The target was the flavin reductase like domain-containing protein from Rhizobium meliloti.

Target sequence: MVSGAERAGLPVPALKELFAHIPTSVAVITIASGAGRYGVTVGTLSVLSLEPALVAFALKADSGLLPHLHTGRAAGINVLADGQSDVALRFATASIDRFNSTRWCEEHSLPRIDDGVAWLAVRVEDRIVLGDHTLVTARVEHGETSRLTPLLHWRRDFHSPNPIASAI

Starting minibinder sequence: SYNYTEEEKAEAQRLMDKYTELNRLAEEAQAKADASGGKEAAKYLKKVAYYRKQMKITHDKVSAVDKDFSIL

All structures here were computed, so every effect on binding is a prediction rather than a measurement.

The first variant paired Asp68Trp and Ile71Gln in the binder's C-terminal loop and was predicted to leave the complex about as stable as before. Asp68 had rested against target Ala94, which the tryptophan only grazed, and Gln71 lost the isoleucine's contacts with target Thr41, Ala92 and Phe158. New contacts from binder Tyr2, Tyr4 and Phe69 may have compensated. The starting sequence remained the working design.

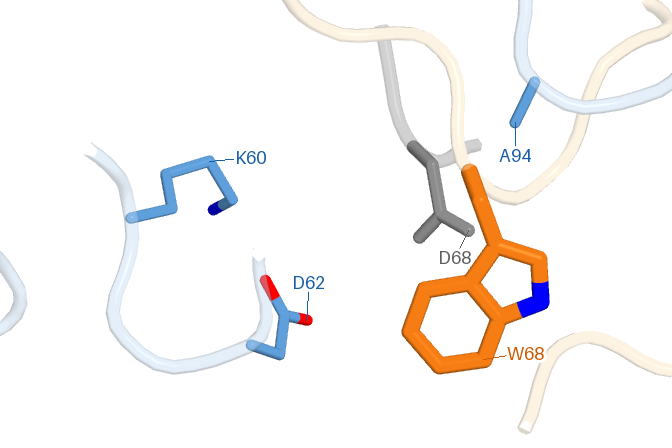
Asp68Trp, with the old side chain in gray, the new one in orange, and target Lys60, Asp62 and Ala94 in blue. In every panel, a dashed line is a polar contact in that particular model; the description keeps to bonds found in a majority of the models.

Val62Gln, in the binder's second helix, was predicted to destabilize the complex. Valine had fitted against target Leu89 and Thr93, whereas glutamine hardly engaged either, and binder Lys56 and Asp66 each lost a hydrogen bond to the target backbone. A compact nonpolar side chain probably suited this spot better than a longer polar one.

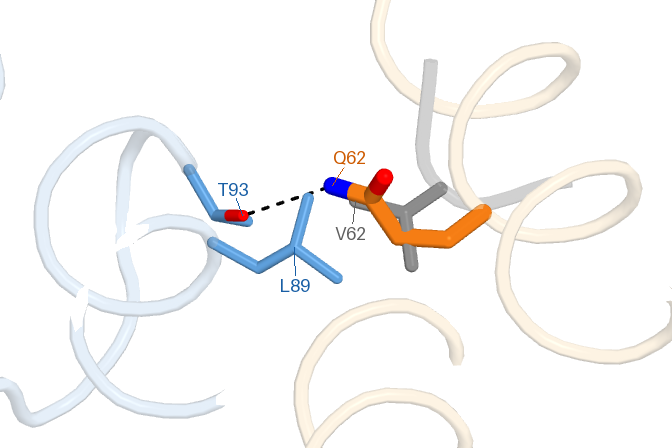
Val62Gln beside target Leu89 and Thr93.

The loop mutation Asp68Asn made little difference to predicted stability. Contact with target Ala94 thinned and binder Asp66 lost a hydrogen bond to target Ser95, while binder Ile71 gained a backbone hydrogen bond with target Gly43. The charge at position 68 appeared dispensable.

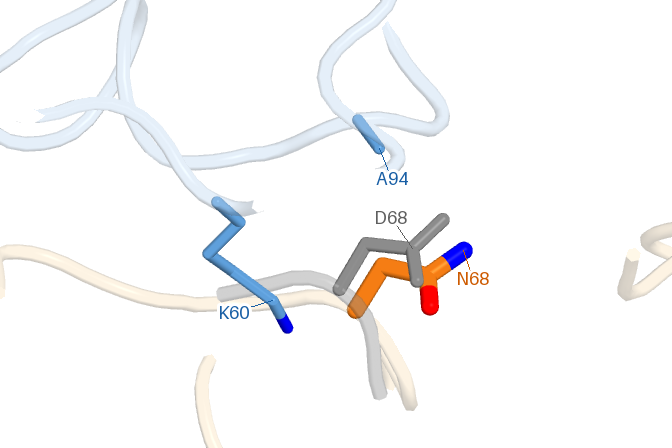
Asp68Asn near target Lys60 and Ala94.

With Leu72Phe at the binder's C-terminus, predicted stability was essentially unchanged. Leucine had only brushed target His153, and phenylalanine only brushed target His133, so the ring apparently found little surface to bury.

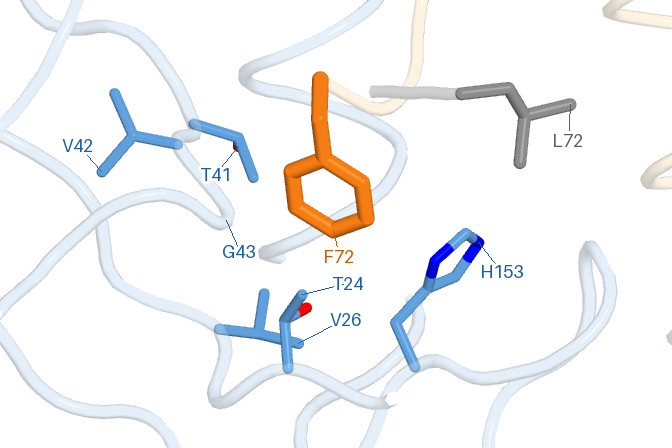
Leu72Phe, with the old binder overlaid on the new pose, near target Thr41, Gly43 and His153.

Combining Asn23Asp in the first helix with Ile71Ser in the loop was predicted to destabilize the complex strongly. Asn23 had hydrogen-bonded to target Asp86 and the backbone of target Gly83; aspartate lost both bonds and set a negative charge beside Asp86. Ser71 made no lasting contact, and binder Thr20 lost its bond to target Arg90. Charge repulsion was a plausible cause, since the first variant had tolerated losing Ile71, but neither mutation was tested alone.

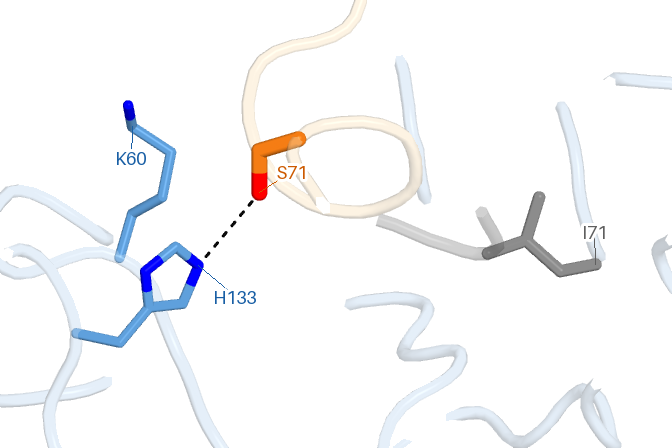
Ile71Ser, with the old binder overlaid on the new pose, near target Lys60 and His133.

Asn23Leu and Lys56Tyr, one in each helix, were together predicted to destabilize the complex. Leucine still lay against target Asp86 and tyrosine against target Asp157, but the hydrogen bonds to target Gly83, Asp86 and Arg156 were gone. Surface contact alone seemed a poor substitute at one or both sites.

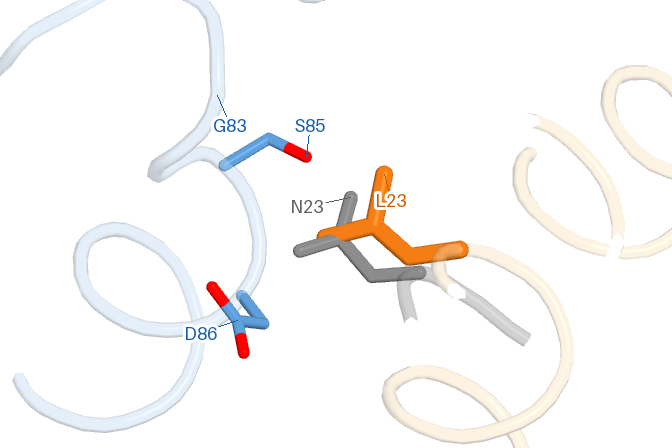
Asn23Leu alongside target Gly83, Ser85 and Asp86.

A variant carrying Gln13Trp in the first helix and Phe69Tyr in the loop was predicted to destabilize the complex. Position 13 traded contact with target Ile96 for Asp97, while Tyr69 kept the phenylalanine's partners, target Leu89 and Ala92. Binder Asp66 also lost its hydrogen bonds to target Ser95. Either the bulky tryptophan or a hydroxyl on a nonpolar patch could have been responsible.

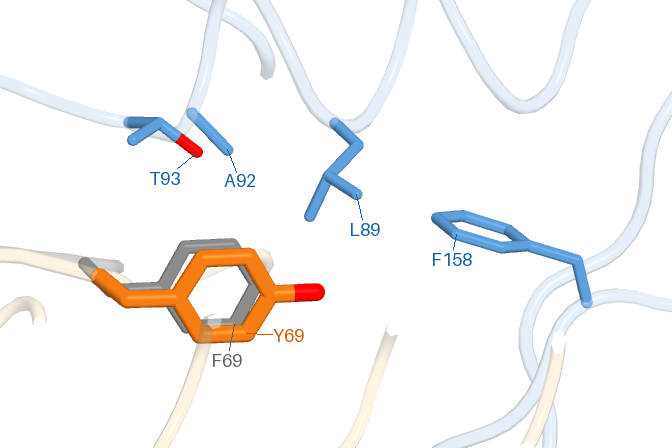
Phe69Tyr with target Leu89, Ala92, Thr93 and Phe158.

Met16Trp, in the first helix, was predicted to destabilize the complex severely. Methionine had nestled among target Asp86, Leu89, Arg90 and Ile96, and with tryptophan the binder could not be placed reliably. The rigid double ring was probably too large for a space that a flexible chain had filled.

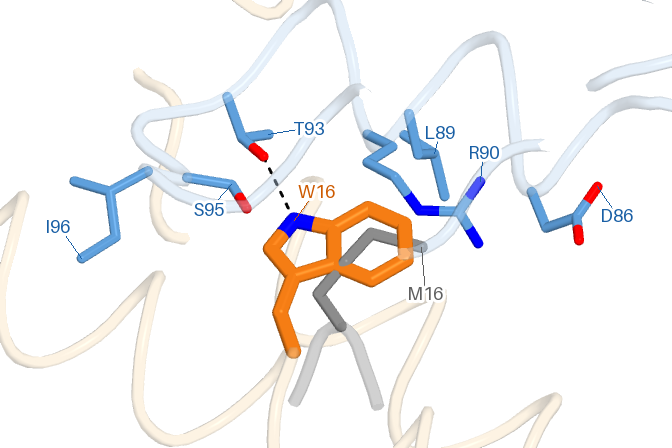
Met16Trp among target Asp86, Leu89, Arg90 and Ile96.

In the C-terminal loop, Asp66Gly gave a predicted destabilization. Aspartate had touched target Thr93 and Ala94 and hydrogen-bonded to the Ala94 and Ser95 backbone and the Ser95 side chain. Glycine kept none of these interactions and may also have loosened the binder's loop.

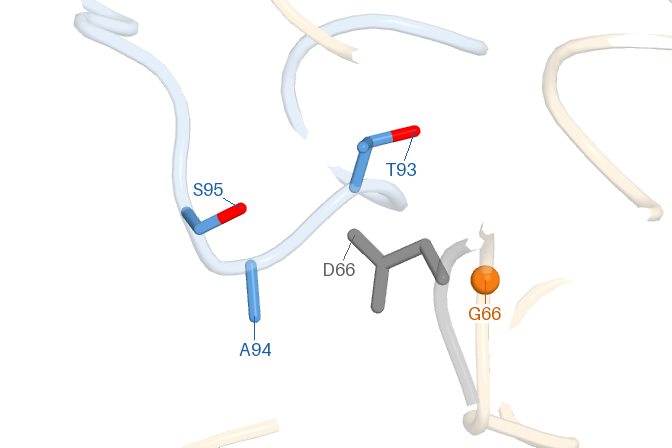
Asp66Gly next to target Thr93, Ala94 and Ser95.

For His59Trp in the second helix together with Asp66Phe, the prediction was a far less stable complex. His59 had leaned on target Leu89 and Phe158, and Asp66 had bonded to the target's loop. No dependable binding arrangement emerged, so the new contacts were unknown, although crowding at 59 and the missing carboxylate at 66 were both possible causes.

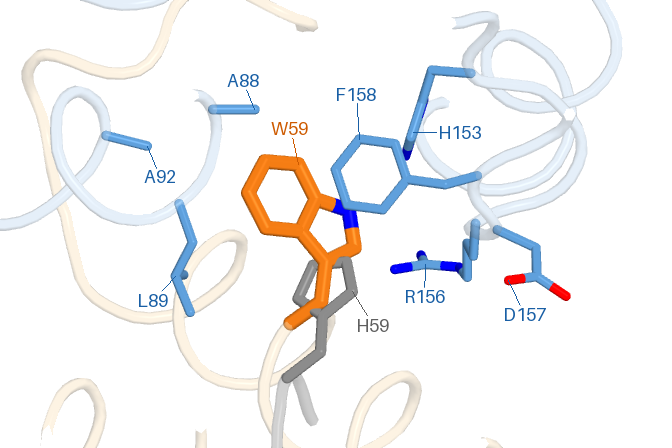
His59Trp amid target Leu89, His153, Asp157 and Phe158.

On its own, Gln13Tyr was predicted to destabilize the complex. Tyrosine preserved the contact with target Ile96 and added a hydrogen bond to the backbone of target Asp97, so the contacts did not explain the result. Both variants with an aromatic ring here had fared worse than glutamine.

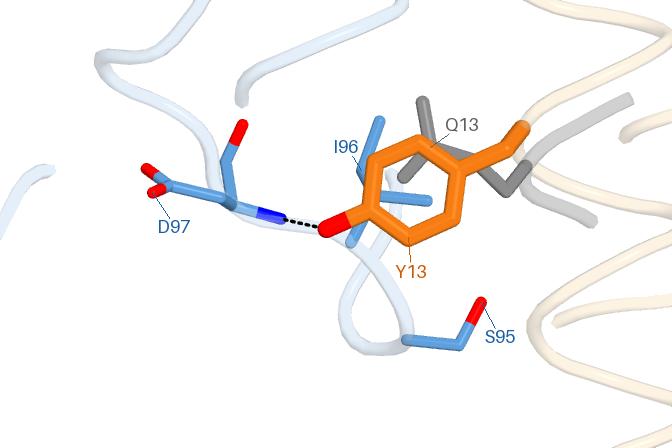
Gln13Tyr near target Ser95, Ile96 and Asp97.

His59Met and Ser63Lys, both in the second helix, were together predicted to stabilize the complex. Methionine kept the histidine's contacts with target Leu89 and Phe158 and added Asp157. Ser63 had made no consistent contact, whereas the longer lysine hydrogen-bonded to the backbone of target Arg156. Binder Lys56 gave up its own bond to that backbone, and Asp66 its bonds to target Ser95. A closer nonpolar fit, the lysine's reach or both may have outweighed those losses. This variant became the working design.

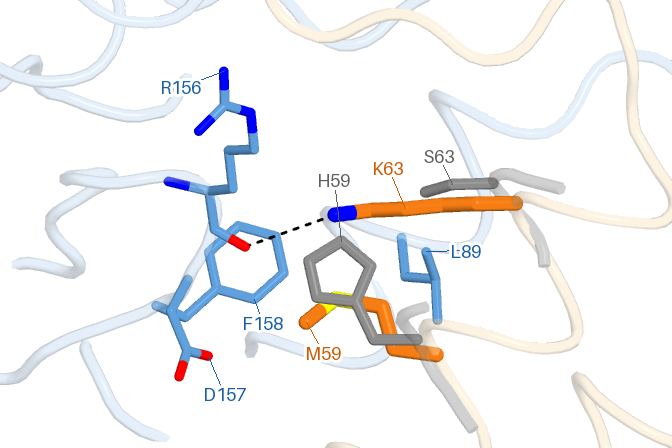
His59Met and Ser63Lys with target Leu89, Arg156, Asp157 and Phe158.

Against the new working design, Tyr19Met in the first helix plus Asp68Phe was predicted to destabilize the complex greatly. Methionine still touched target Asp86 and Leu89 but lost the tyrosine's contact and hydrogen bond with target Ser85, and neighboring binder Asn23 lost its bond to Asp86. Position 68 went from marginal contact to none that persisted. Its earlier tolerance made Tyr19Met the likelier cause, though this was not isolated.

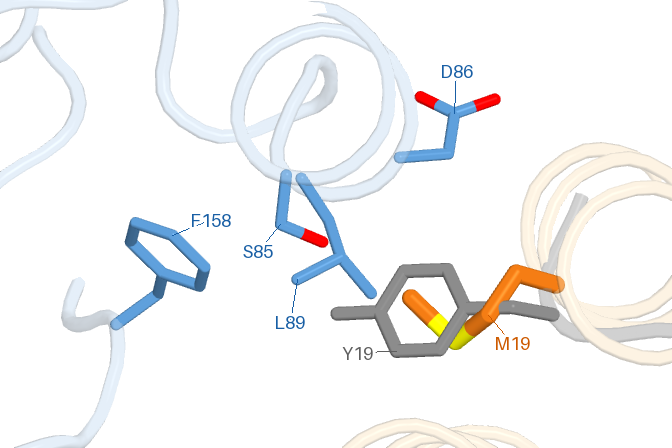
Tyr19Met beside target Ser85, Asp86, Leu89 and Phe158.

Ala12Leu, in the first helix, was predicted to stabilize the complex. Alanine had scarcely reached target Ser95 and Ile96, while leucine settled against target Thr93, probably filling space the methyl group had left open. Nearby, binder Lys9 gained contact with target Ser95 and binder Gln13 hydrogen-bonded to the backbone of target Asp97, although binder Asp66 no longer touched Thr93. The mutation joined Met59 and Lys63 in the working design.

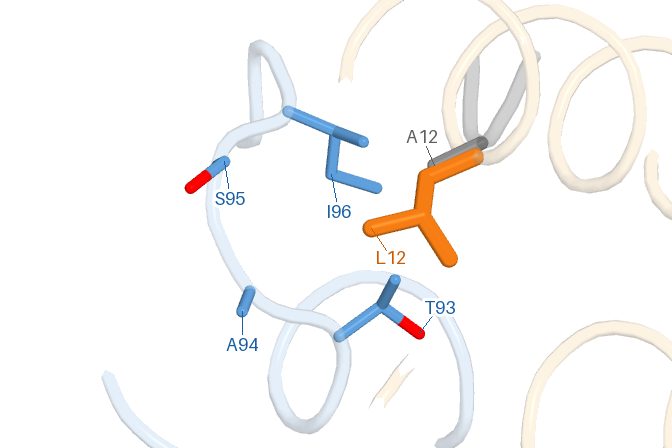
Ala12Leu with target Thr93, Ala94, Ser95 and Ile96.

Leu12Met combined with Tyr19Asn produced a large predicted destabilization. Met12 merely skimmed the target loop from Thr93 to Ile96, where leucine had sat against Thr93. The short Asn19 lost the bond to target Ser85 and hardly reached Asp86 and Leu89. Both first-helix positions thus lost contact, and their shares of the effect could not be separated.

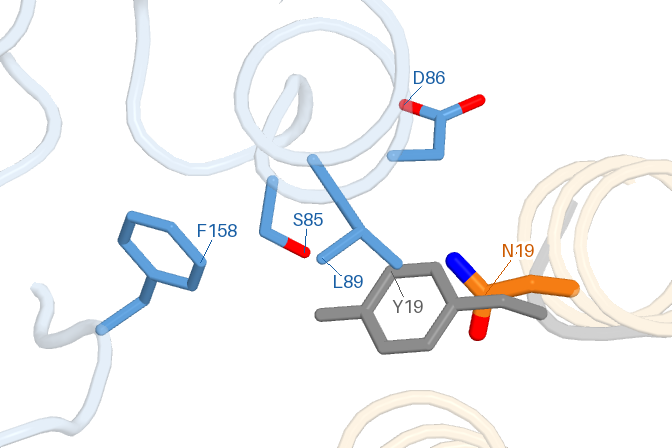
Tyr19Asn near target Ser85, Asp86, Leu89 and Phe158.

The first-helix pair Met16Glu and Asn23Gln was predicted to destabilize the complex sharply. The modeled arrangement was too uncertain to give new contacts. Glutamate may have put a negative charge where methionine had met target Asp86 and Leu89, and the longer glutamine may have mismatched the hydrogen bonds that asparagine had made.

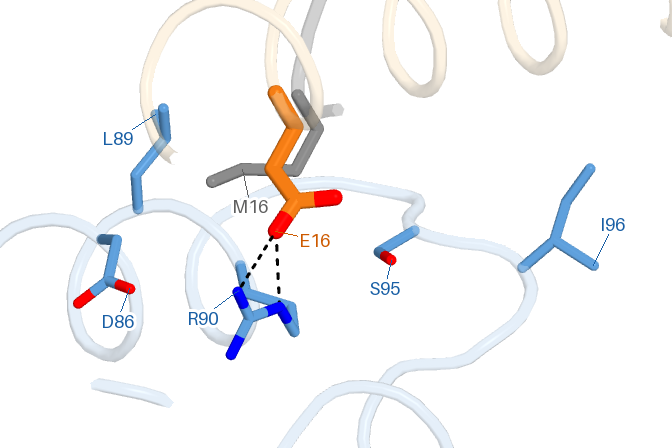
Met16Glu among target Asp86, Leu89, Arg90 and Ile96.

Asp68Glu was predicted neither to stabilize nor to destabilize the complex appreciably. Both residues hydrogen-bonded through their backbone to target Lys60, an interaction needing no particular side chain. Glutamate came near the like-charged target Asp62 without evident cost. The working design kept aspartate.

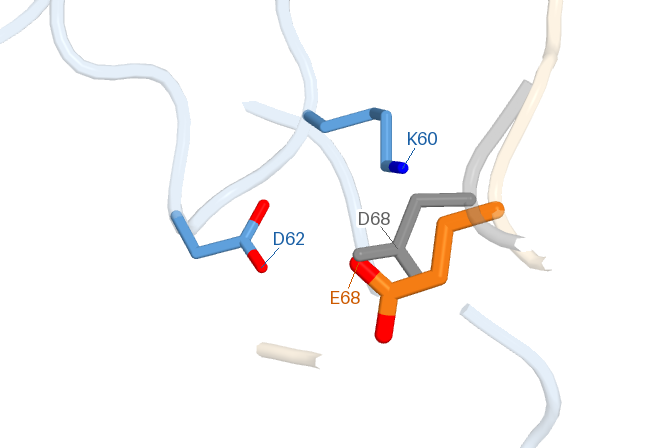
Asp68Glu next to target Lys60 and Asp62.

Ala29Asn, in the first helix, left predicted stability about the same. Neither residue engaged the target consistently, and the mutation was not carried forward.

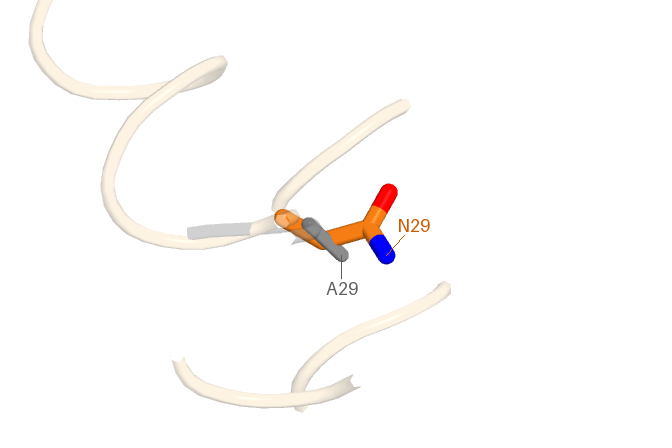
Ala29Asn, with no target residue close enough to be drawn.

The best design overall carried Ala12Leu, His59Met and Ser63Lys, and was predicted to form a far more stable complex than the starting sequence, with a confidently modeled interface.

Final sequence: SYNYTEEEKAELQRLMDKYTELNRLAEEAQAKADASGGKEAAKYLKKVAYYRKQMKITMDKVKAVDKDFSIL

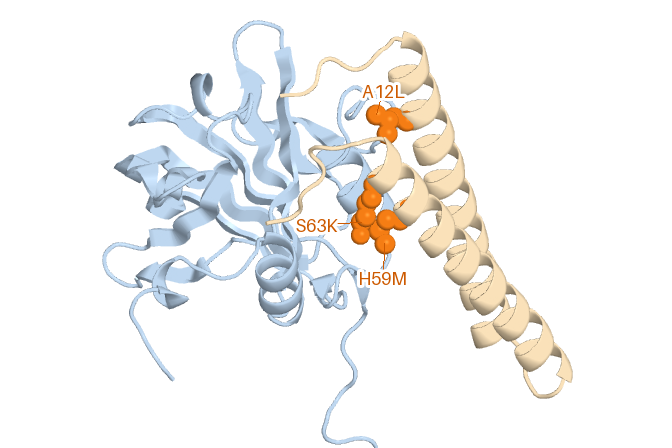
The whole final complex, with the target in pale blue, the binder in pale orange and the side chains that differ from the start as orange spheres.

The predictions favored a binder that surrounded target Leu89 with well-fitting, largely nonpolar side chains: flexible Met16, aromatic Tyr19 and Phe69, and compact Val62. They also favored Leu12 against target Thr93 and, as a pair, Met59 and Lys63 along target Arg156 to Phe158. Around this core, the preferred design offered hydrogen bonds from binder Tyr19 to target Ser85, Thr20 to Arg90, Asn23 to Gly83 and Asp86, Gln13 to Asp97, and Asp66 to Ala94.

The predictions disfavored tryptophan at binder position 16, tyrosine at 13, glutamine at 62 and glycine at 66. Paired mutations also argued against replacing Tyr19 or Asn23, or placing an acidic side chain near target Asp86. The single substitutions tried at binder positions 29, 68 and 72 made little predicted difference.